The target is a thioredoxin domain-containing protein from Piscirickettsiaceae.

Target sequence: MLKPIFLSTKMRQLSAVLTLSIALLSVNSDAHAGEILPLAVDLQKSGQIATKNKVPVVIFATATWCNYCKKLEQNILYPLLQTTDLENYAQFSQLVLDKSHWMMKDFNGSDIEMKTLGPKLGVIVAPTTLFFDGEGNQIADPIIGLTLEEFYPGNLERAINQALAKLGNDKRVDIYKMVEESKVNYQPQ

Starting minibinder sequence: QFFMVEDLLENAKDKEDFVDLVMENYKTNFLDDDDDDDELEELLEAAYEKAEKIFEKYWDQFKAQQQ

Predicted complex (target, then binder):
């Protein structure tokens, strides 16, 4: 029960150290195990983090019936996000275009359905990859479709680096070098 | 339902046909909600422009892959 963890505050400094450590470890473990590519449920929060860290918000707009979207997720996105430090260079979120009644927060904090946000952001086909600053302004050209799987990581790298430069961040990604350094099989099964 | 861009490029005969396919898909899947006429026209114009740009950017690349 979360309340006993909060009530560790009345256990003062000695008990709070033990209880707080257990709670932090539990929360961190669950978060890492469950969320490789988190849903875009709160773009205001993602945008605030992105602005603070001078990184883009990168949105993968996908649909549940979309075979190329499944290929993108399984063959490229999940391996990259699980095995490299790419999440340090962008706030990544997945927008599911065919989910009615799933509410989320837009960049300005307004409540909106996830299905409605896709068209508002200019998505007209799936998959589409979008690149924004923390306020929801486009700062790199979208990637439309998948085309060839072998070219998508290069397109992602170029778009992230363009966005980083626009945000005044001197860091750059080299996705193929990140994959080589992690010694990761790019095609998980 | 969203159409995958690769399928639309494969089935289109030219730019006009591609844009018609994209616009039909967009109207069917995003615009059956009754918004006011000014908002609807703005959305349609933006989608039309995007569809034209998608064709111009990807048509030659897609056709090269078909060989």
């Amino acid at each position: 029960m979360l309340k006993p963890i909060f009530l560790s505050t009345k256990m003062r400094q000695l008990s709070a150290v033990l209880t707080l450590s257990i709670a932090l470890l539990s929360v961190n473990s669950d978060a890492h195990a469950g969320e490789i590519l988190p849903l875009a449920v709160d773009l205001q929060k993602s945008g605030q983090i992105a602005t603070k860290n001078k990184v883009p918000v990168v949105i993968f707009a996908t649909a549940t019936w979309c075979n190329y979207c499944k290929k993108l997720e399984q063959n490229i996105l999940y391996p990259l996000l699980q095995t490299t430090d790419l999440e340090n260079y962008a706030q990544f979120s997945q927008l599911v275009l065919d989910k009615s009644h799933w509410m989320m927060k837009d960049f300005n904090g307004s409540d909106i359905e996830m299905k409605t946000l896709g068209p508002k952001l200019g998505v007209i086909v799936a998959p589409t990859t979008l690149f924004f600053d923390g306020e929801g302004n486009q700062i790199a050209d979208p990637i439309i479709g998948l085309t060839l799987e072998e070219f998508y990581p290069g397109n992602l790298e170029r778009a992230i680096n363009q966005a980083l430069a626009k945000l005044g961040n001197d860091k750059r990604v080299d996705i193929y070098k990140m994959v080589e350094e992690s010694k990761v099989n790019y095609q998980p099964q | 339902q969203f159409f995958m861009v690769e399928d639309l490029l494969e089935n289109a005969k030219d730019k006009e046909d591609f844009v018609d396919l994209v616009m039909e898909n967009y109207k069917t899947n995003f615009l059956d909600d009754d918004d006011d006429d000014d908002e609807l026209e703005e959305l349609l114009e933006a989608a039309y422009e995007k569809a034209e740009k998608i064709f111009e950017k990807y048509w030659d690349q897609f056709k090269a892959q078909q060989q």

All structures and effects described here are computed predictions, not measurements, and real binding may differ.

## Mutant 1: positions 30 and 58

The binder replacements are phenylalanine 30 to arginine and tyrosine 58 to phenylalanine. Phe30, in helix 2, grazes target Lys115, Pro119 and Val123; Tyr58, in helix 3, rests on target Ile144. The pair is predicted to hurt binding. No reliable pose emerges. Arginine may suit this partly nonpolar, partly positive patch poorly, but its effect is not isolated.

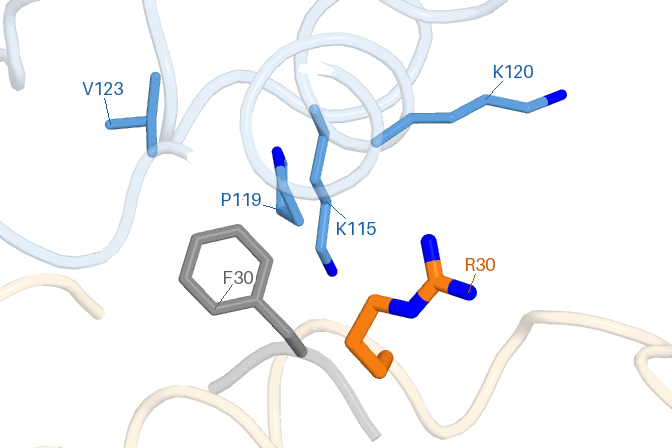
Phenylalanine 30 to arginine near target Lys115, Pro119 and Val123, with the old side chain gray, the new one orange and target residues blue. Dashes in these pictures mark polar contacts in a single prediction; the description keeps to bonds found in a majority of the models.

## Mutant 2: position 54

Binder isoleucine 54 to leucine alters a helix 3 residue lying against target Ile124 and Ile144. Predicted binding is about as strong as the incumbent's, and the starting design stays. The pose is uncertain, so the two isomers cannot be assumed to pack alike.

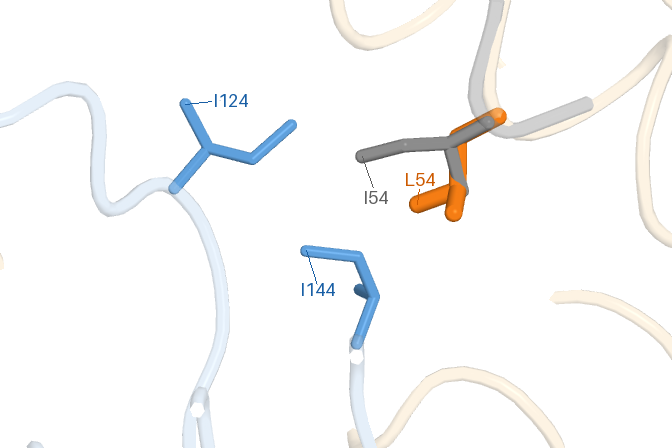
Isoleucine 54 to leucine beside target Ile124 and Ile144.

## Mutant 3: positions 7 and 30

This mutant combines aspartate 7 to glutamate with phenylalanine 30 to leucine. Binder Asp7, in helix 1, has no persistent contact, while Phe30 skims target Lys115, Pro119 and Val123. The computed effect on binding is favorable, and both replacements are kept. Glu7 remains unengaged, but Leu30 packs against target Leu97 and Ile124. A better nonpolar fit is plausible, although neither replacement is tested alone.

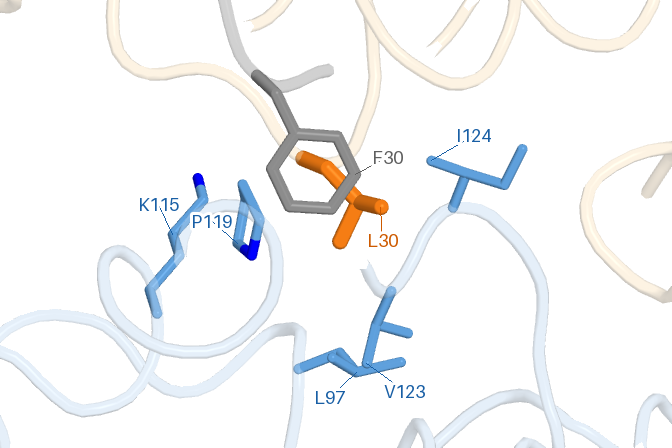
Phenylalanine 30 to leucine among target Leu97, Lys115, Pro119, Val123 and Ile124.

## Mutant 4: position 6

The replacement is glutamate 6 to glutamine, in binder helix 1. Glu6 lies against target Tyr68 and Gly145 and hydrogen-bonds to the backbone of Leu146 and Thr147. Glutamine makes for a worse predicted binder, with no dependable pose. Since the side chains are similar in size, the charged carboxylate probably matters, as a strong acceptor for backbone NH groups.

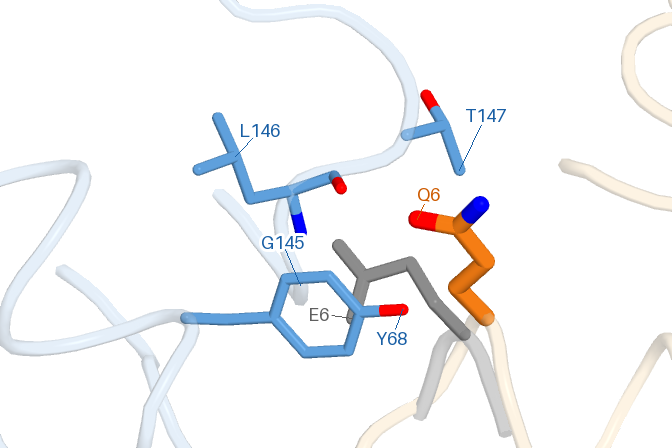
Glutamate 6 to glutamine near target Tyr68, Gly145, Leu146 and Thr147.

## Mutant 5: positions 29 and 58

Asparagine 29 to valine accompanies tyrosine 58 to alanine. Binder Asn29, in helix 2, brushes target Lys115, and Tyr58 covers target Ile144. The model suggests that the pair impairs binding. It offers no trustworthy pose, so loss of the ring's packing is only one possible cause.

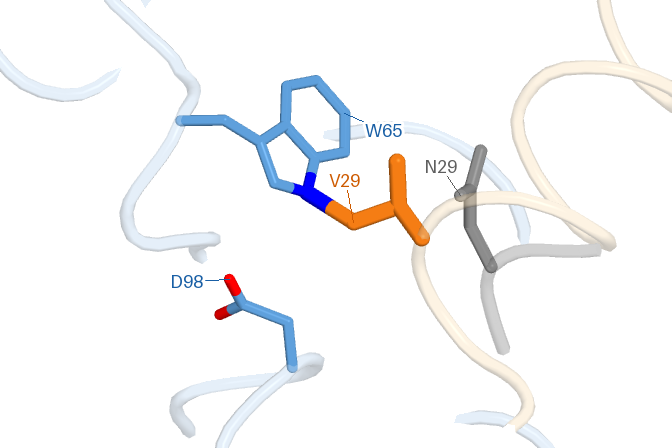
Asparagine 29 to valine with target Trp65 and Asp98.

## Mutant 6: position 4

Methionine 4 to serine changes the binder's N-terminal loop, where Met4 touches target Trp65, Cys66 and Tyr68. Predicted binding is much stronger, and this mutant becomes the incumbent. Ser4 retains only Tyr68, but binder Glu7 now reaches that ring too, while Val22 gains target Val125 and Ala47 gains target Ile124. Binder Phe3 leaves target Trp65, and Lys50 stops packing on target Gly122. The smaller residue may let the binder seat more closely, and serine is well suited to capping the start of a helix.

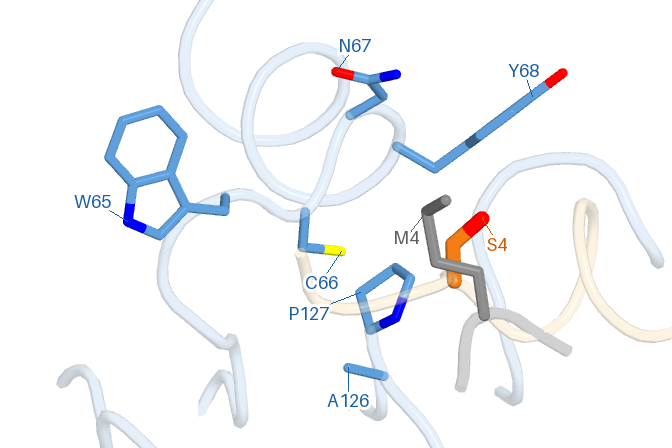
Methionine 4 to serine near target Trp65, Cys66, Asn67 and Tyr68.

## Mutant 7: position 62

Phenylalanine 62 to tyrosine adds a hydroxyl to a binder helix 3 ring that rests on target Leu148. The expected effect on binding is unfavorable. Tyr62 loses Leu148 and only grazes target Thr147, perhaps because the polar tip disfavors the former nonpolar contact.

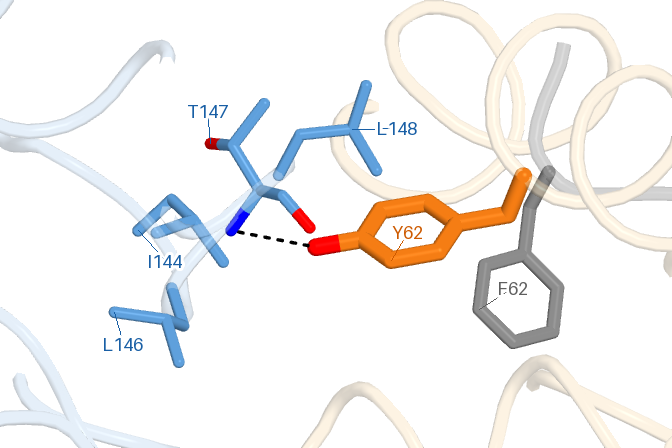
Phenylalanine 62 to tyrosine near target Thr147 and Leu148.

## Mutant 8: positions 5 and 50

Valine 5 to tyrosine is paired with lysine 50 to serine. Binder Val5, in helix 1, contacts target Val125, Ile144 and Leu148 and forms a main-chain hydrogen bond with Ala126. Lys50, in helix 3, lies on target Ile124 and bonds to the Gly122 backbone. The result is a far worse predicted binder, without a credible pose. Serine is probably too short for lysine's contacts, and the tyrosine hydroxyl may be awkward to bury; the effects cannot be separated.

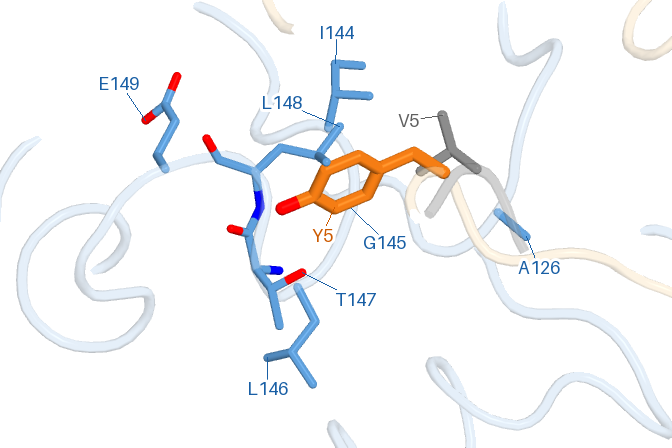
Valine 5 to tyrosine near target Ala126, Ile144 and Leu148, with the mutant laid onto the earlier pose.

## Mutant 9: positions 6 and 58

The replacements are glutamate 6 to phenylalanine and tyrosine 58 to phenylalanine. Binder Glu6 hydrogen-bonds to target Leu146 and Thr147; Tyr58 packs against target Ile144, Leu148 and Glu149, also bonding to the last. Together they are predicted to hurt binding severely. Phe6 makes no lasting contact, Phe58 lies on target Ile144 and Thr147, and binder Val5 loses its bond to target Ala126. Removing the carboxylate is the likelier cause, given mutant 4.

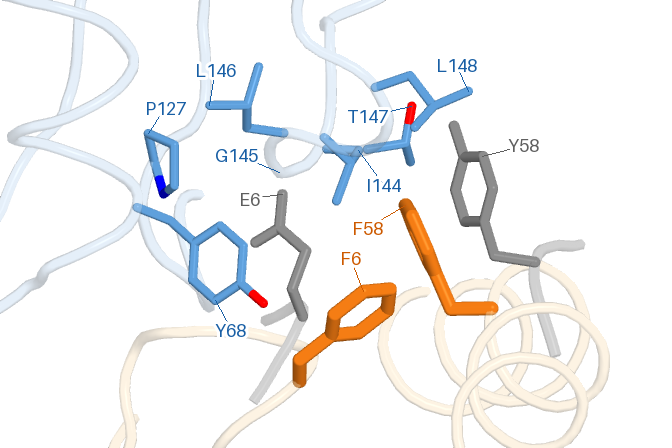
Glutamate 6 and tyrosine 58, each to phenylalanine, around target Tyr68, Ile144, Leu146 and Thr147.

## Mutant 10: positions 1 and 6

Glutamine 1 to arginine joins glutamate 6 to lysine. The binder's terminal Gln1 skims target Trp65, while Glu6 bonds to the target backbone at Leu146 and Thr147. Modelled binding is much weaker than the incumbent's, and the pose is unresolved. Lysine's ammonium cannot accept hydrogen bonds, a likely explanation, though Arg1 may contribute.

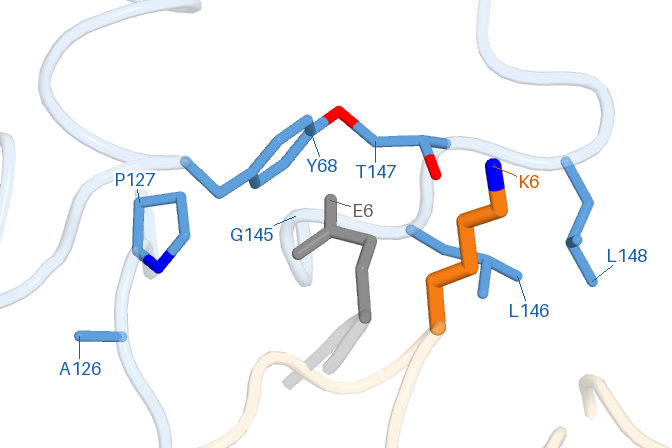
Glutamate 6 to lysine near target Tyr68, Leu146 and Thr147.

## Mutant 11: position 58

Tyrosine 58 to phenylalanine is now made alone. Binder Tyr58 touches target Ile144, Leu148 and Glu149, with a hydrogen bond to Glu149. The predicted effect on binding is essentially null, and the incumbent stays. Phe58 preserves the packing without the bond. The hydroxyl thus appears dispensable, which further implicates position 6 in mutant 9.

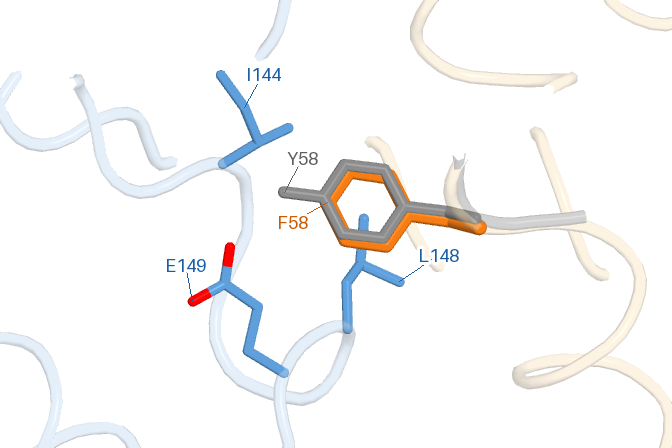
Tyrosine 58 to phenylalanine beside target Ile144, Leu148 and Glu149.

## Mutant 12: positions 4 and 5

This mutant carries serine 4 to asparagine and valine 5 to isoleucine. Binder Ser4 touches target Tyr68; Val5 packs against target Val125, Ile144 and Leu148 and bonds to Ala126. The pair makes for a much poorer predicted binder. Asn4 keeps Tyr68, but Ile5 merely brushes target Ile144, Gly145 and Thr147, and the Ala126 bond disappears. Either replacement could be unseating the start of helix 1.

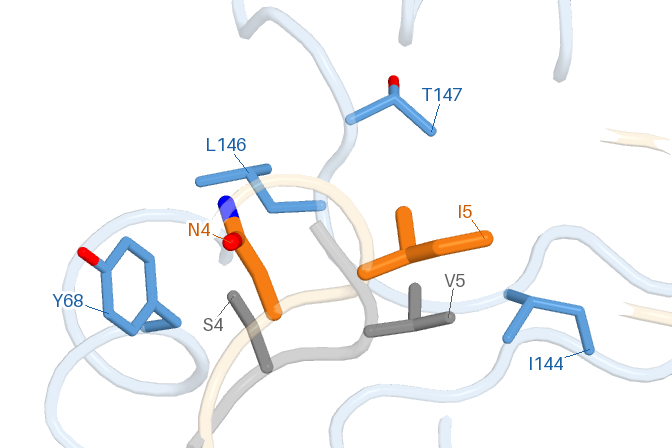
Valine 5 to isoleucine and serine 4 to asparagine near target Tyr68, Ile144 and Thr147, with the old binder laid onto the new pose.

## Mutant 13: position 54

Isoleucine 54 to valine shortens a binder side chain that now contacts target Ile124 and Val125. The change is predicted to weaken binding sharply. Val54 touches target Ile144 instead, and binder Ala47 loses target Ile124. Valine probably lacks the reach to fill this site, consistent with the neutral, if uncertain, result for the larger leucine.

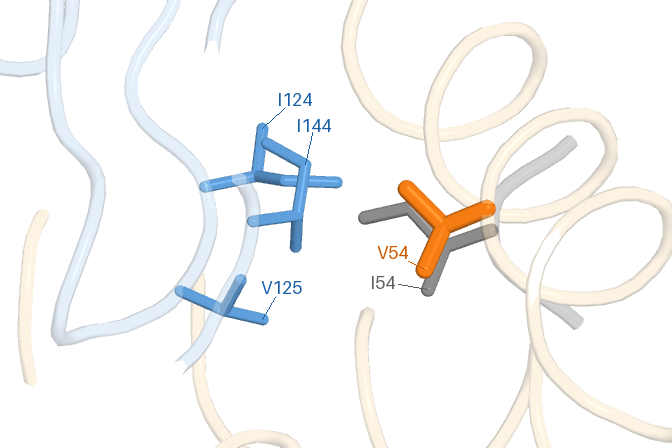
Isoleucine 54 to valine among target Ile124, Val125 and Ile144.

## Mutant 14: positions 31 and 58

Leucine 31 to phenylalanine accompanies tyrosine 58 to glutamate. Binder Leu31, in the loop after helix 2, rests on target Pro119, and Tyr58 spans target Ile144, Leu148 and Glu149. Computed binding is far weaker. The pose shifts, Phe31 disengages, Glu58 only grazes target Thr147, and binder Val5 loses its bond to target Ala126. A carboxylate plausibly suits neither the nonpolar surface nor target Glu149, although Phe31 may share responsibility.

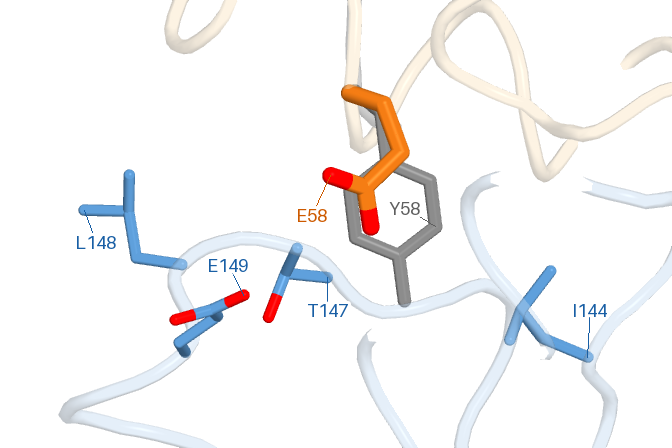
Tyrosine 58 to glutamate near target Ile144, Thr147, Leu148 and Glu149.

## Mutant 15: positions 7 and 50

The replacements are glutamate 7 to lysine and lysine 50 to tyrosine. Binder Glu7 bonds to target Asn67 and touches Tyr68; Lys50 bonds to the target Gly122 backbone and lies along Ile124. The predicted effect on binding is strongly unfavorable. No reliable pose remains to explain it, though both replacements remove a hydrogen-bonding group that was in use.

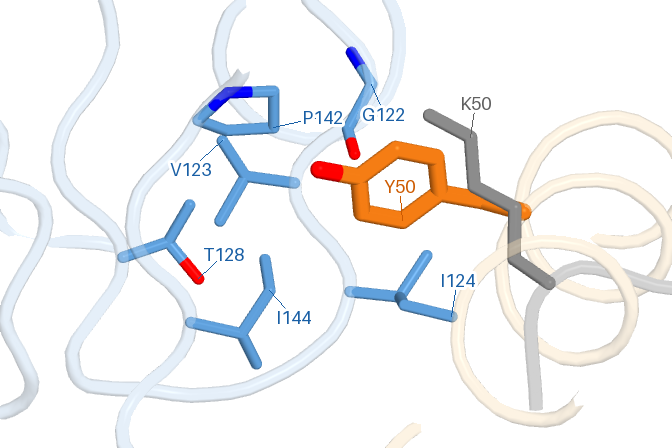
Lysine 50 to tyrosine near target Gly122, Val123 and Ile124.

## Mutant 16: positions 2 and 5

Phenylalanine 2 to glycine is combined with valine 5 to phenylalanine. Binder Phe2, in the N-terminal loop, contacts target Ala63, Cys66 and Ala126; Val5 contacts target Val125, Ile144 and Leu148. The pair makes for a better predicted binder and is carried forward. Gly2 only brushes target Trp65, while Phe5 packs against target Val125, Ile144 and Gly145 and retains the Ala126 bond. Binder Glu10 gains a hydrogen bond to target Tyr68, and Asn29 engages target Trp65 and Lys115, although Ala47 and Ile54 each lose a contact. Removing one ring may make room for the other, but neither change is isolated.

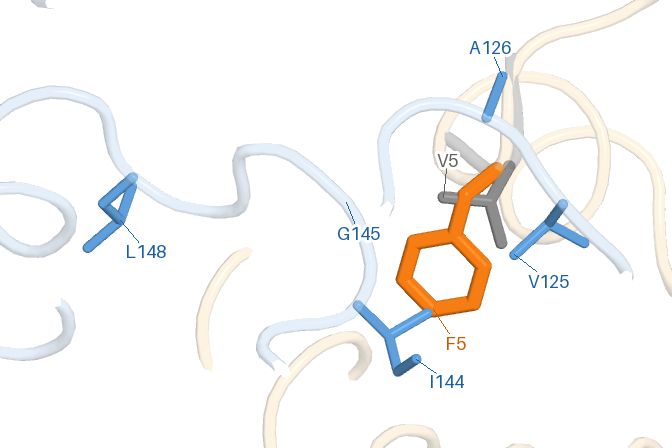
Valine 5 to phenylalanine among target Val125, Ala126, Ile144 and Gly145.

## Mutant 17: positions 2 and 6

Glycine 2 to serine is paired with glutamate 6 to lysine. Binder Gly2 skims target Trp65, and Glu6 bonds to the target backbone at Leu146 and Thr147. The model indicates a large loss of binding. Ser2 packs against Trp65, while Lys6 keeps a bond to Thr147 but none to Leu146. Binder Glu10 loses its bond to target Tyr68, and Leu30 leaves Trp65. The missing carboxylate is again the probable cause.

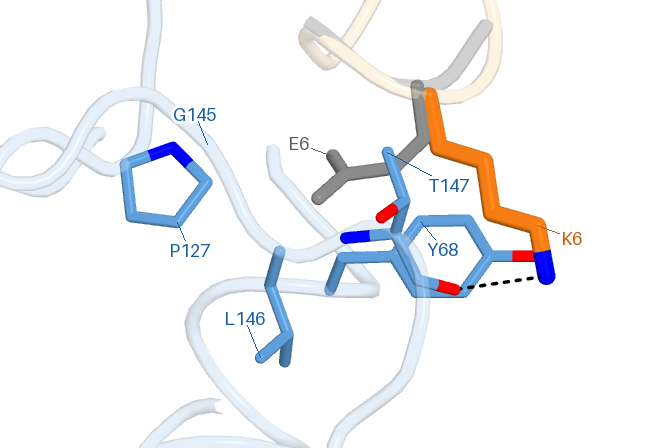
Glutamate 6 to lysine near target Tyr68, Gly145, Leu146 and Thr147.

## Final design and target preferences

Mutant 16 is the best design overall, with a confidently modelled interface and much stronger predicted binding than the start. It carries the new binder residues Gly2, Ser4, Phe5, Glu7 and Leu30.

Final sequence: QGFSFEELLENAKDKEDFVDLVMENYKTNLLDDDDDDDELEELLEAAYEKAEKIFEKYWDQFKAQQQ

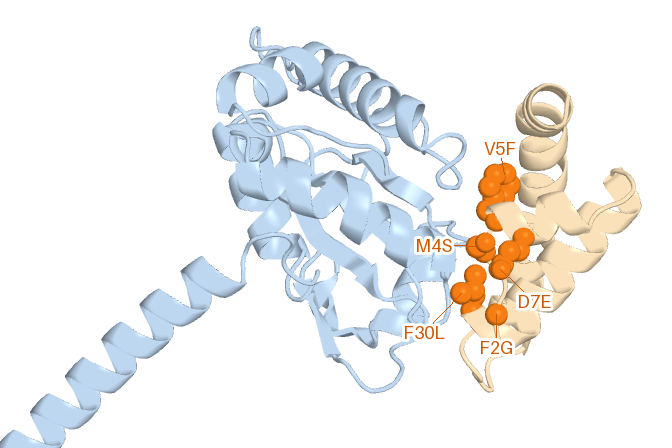
The final complex, with the target pale blue, the binder pale orange and side chains that differ from the start as orange spheres.

The predictions favor a binder that covers target Ile124, Val125 and Ile144 with nonpolar side chains while hydrogen-bonding to the nearby backbone. Binder position 6 calls for glutamate facing target Leu146 and Thr147; every mutant lacking it fares worse. Serine is preferred to methionine at position 4. Phenylalanine at 5, together with glycine at 2, supplies packing while preserving the main-chain bond to target Ala126.

On binder helix 2, Val22, Tyr26 and Leu30 converge on target Ile124, and the following Leu31 meets target Pro119. On helix 3, the predictions favor isoleucine at 54, either aromatic ring tested at 58 and phenylalanine at 62. Lys50 appears worth keeping, although it is only replaced alongside other changes.

The clearest things to avoid are removing the position 6 carboxylate, shortening position 54 and adding a hydroxyl at 62. Paired mutants also caution, less decisively, against tyrosine or isoleucine at 5 and against a small or acidic residue at 58.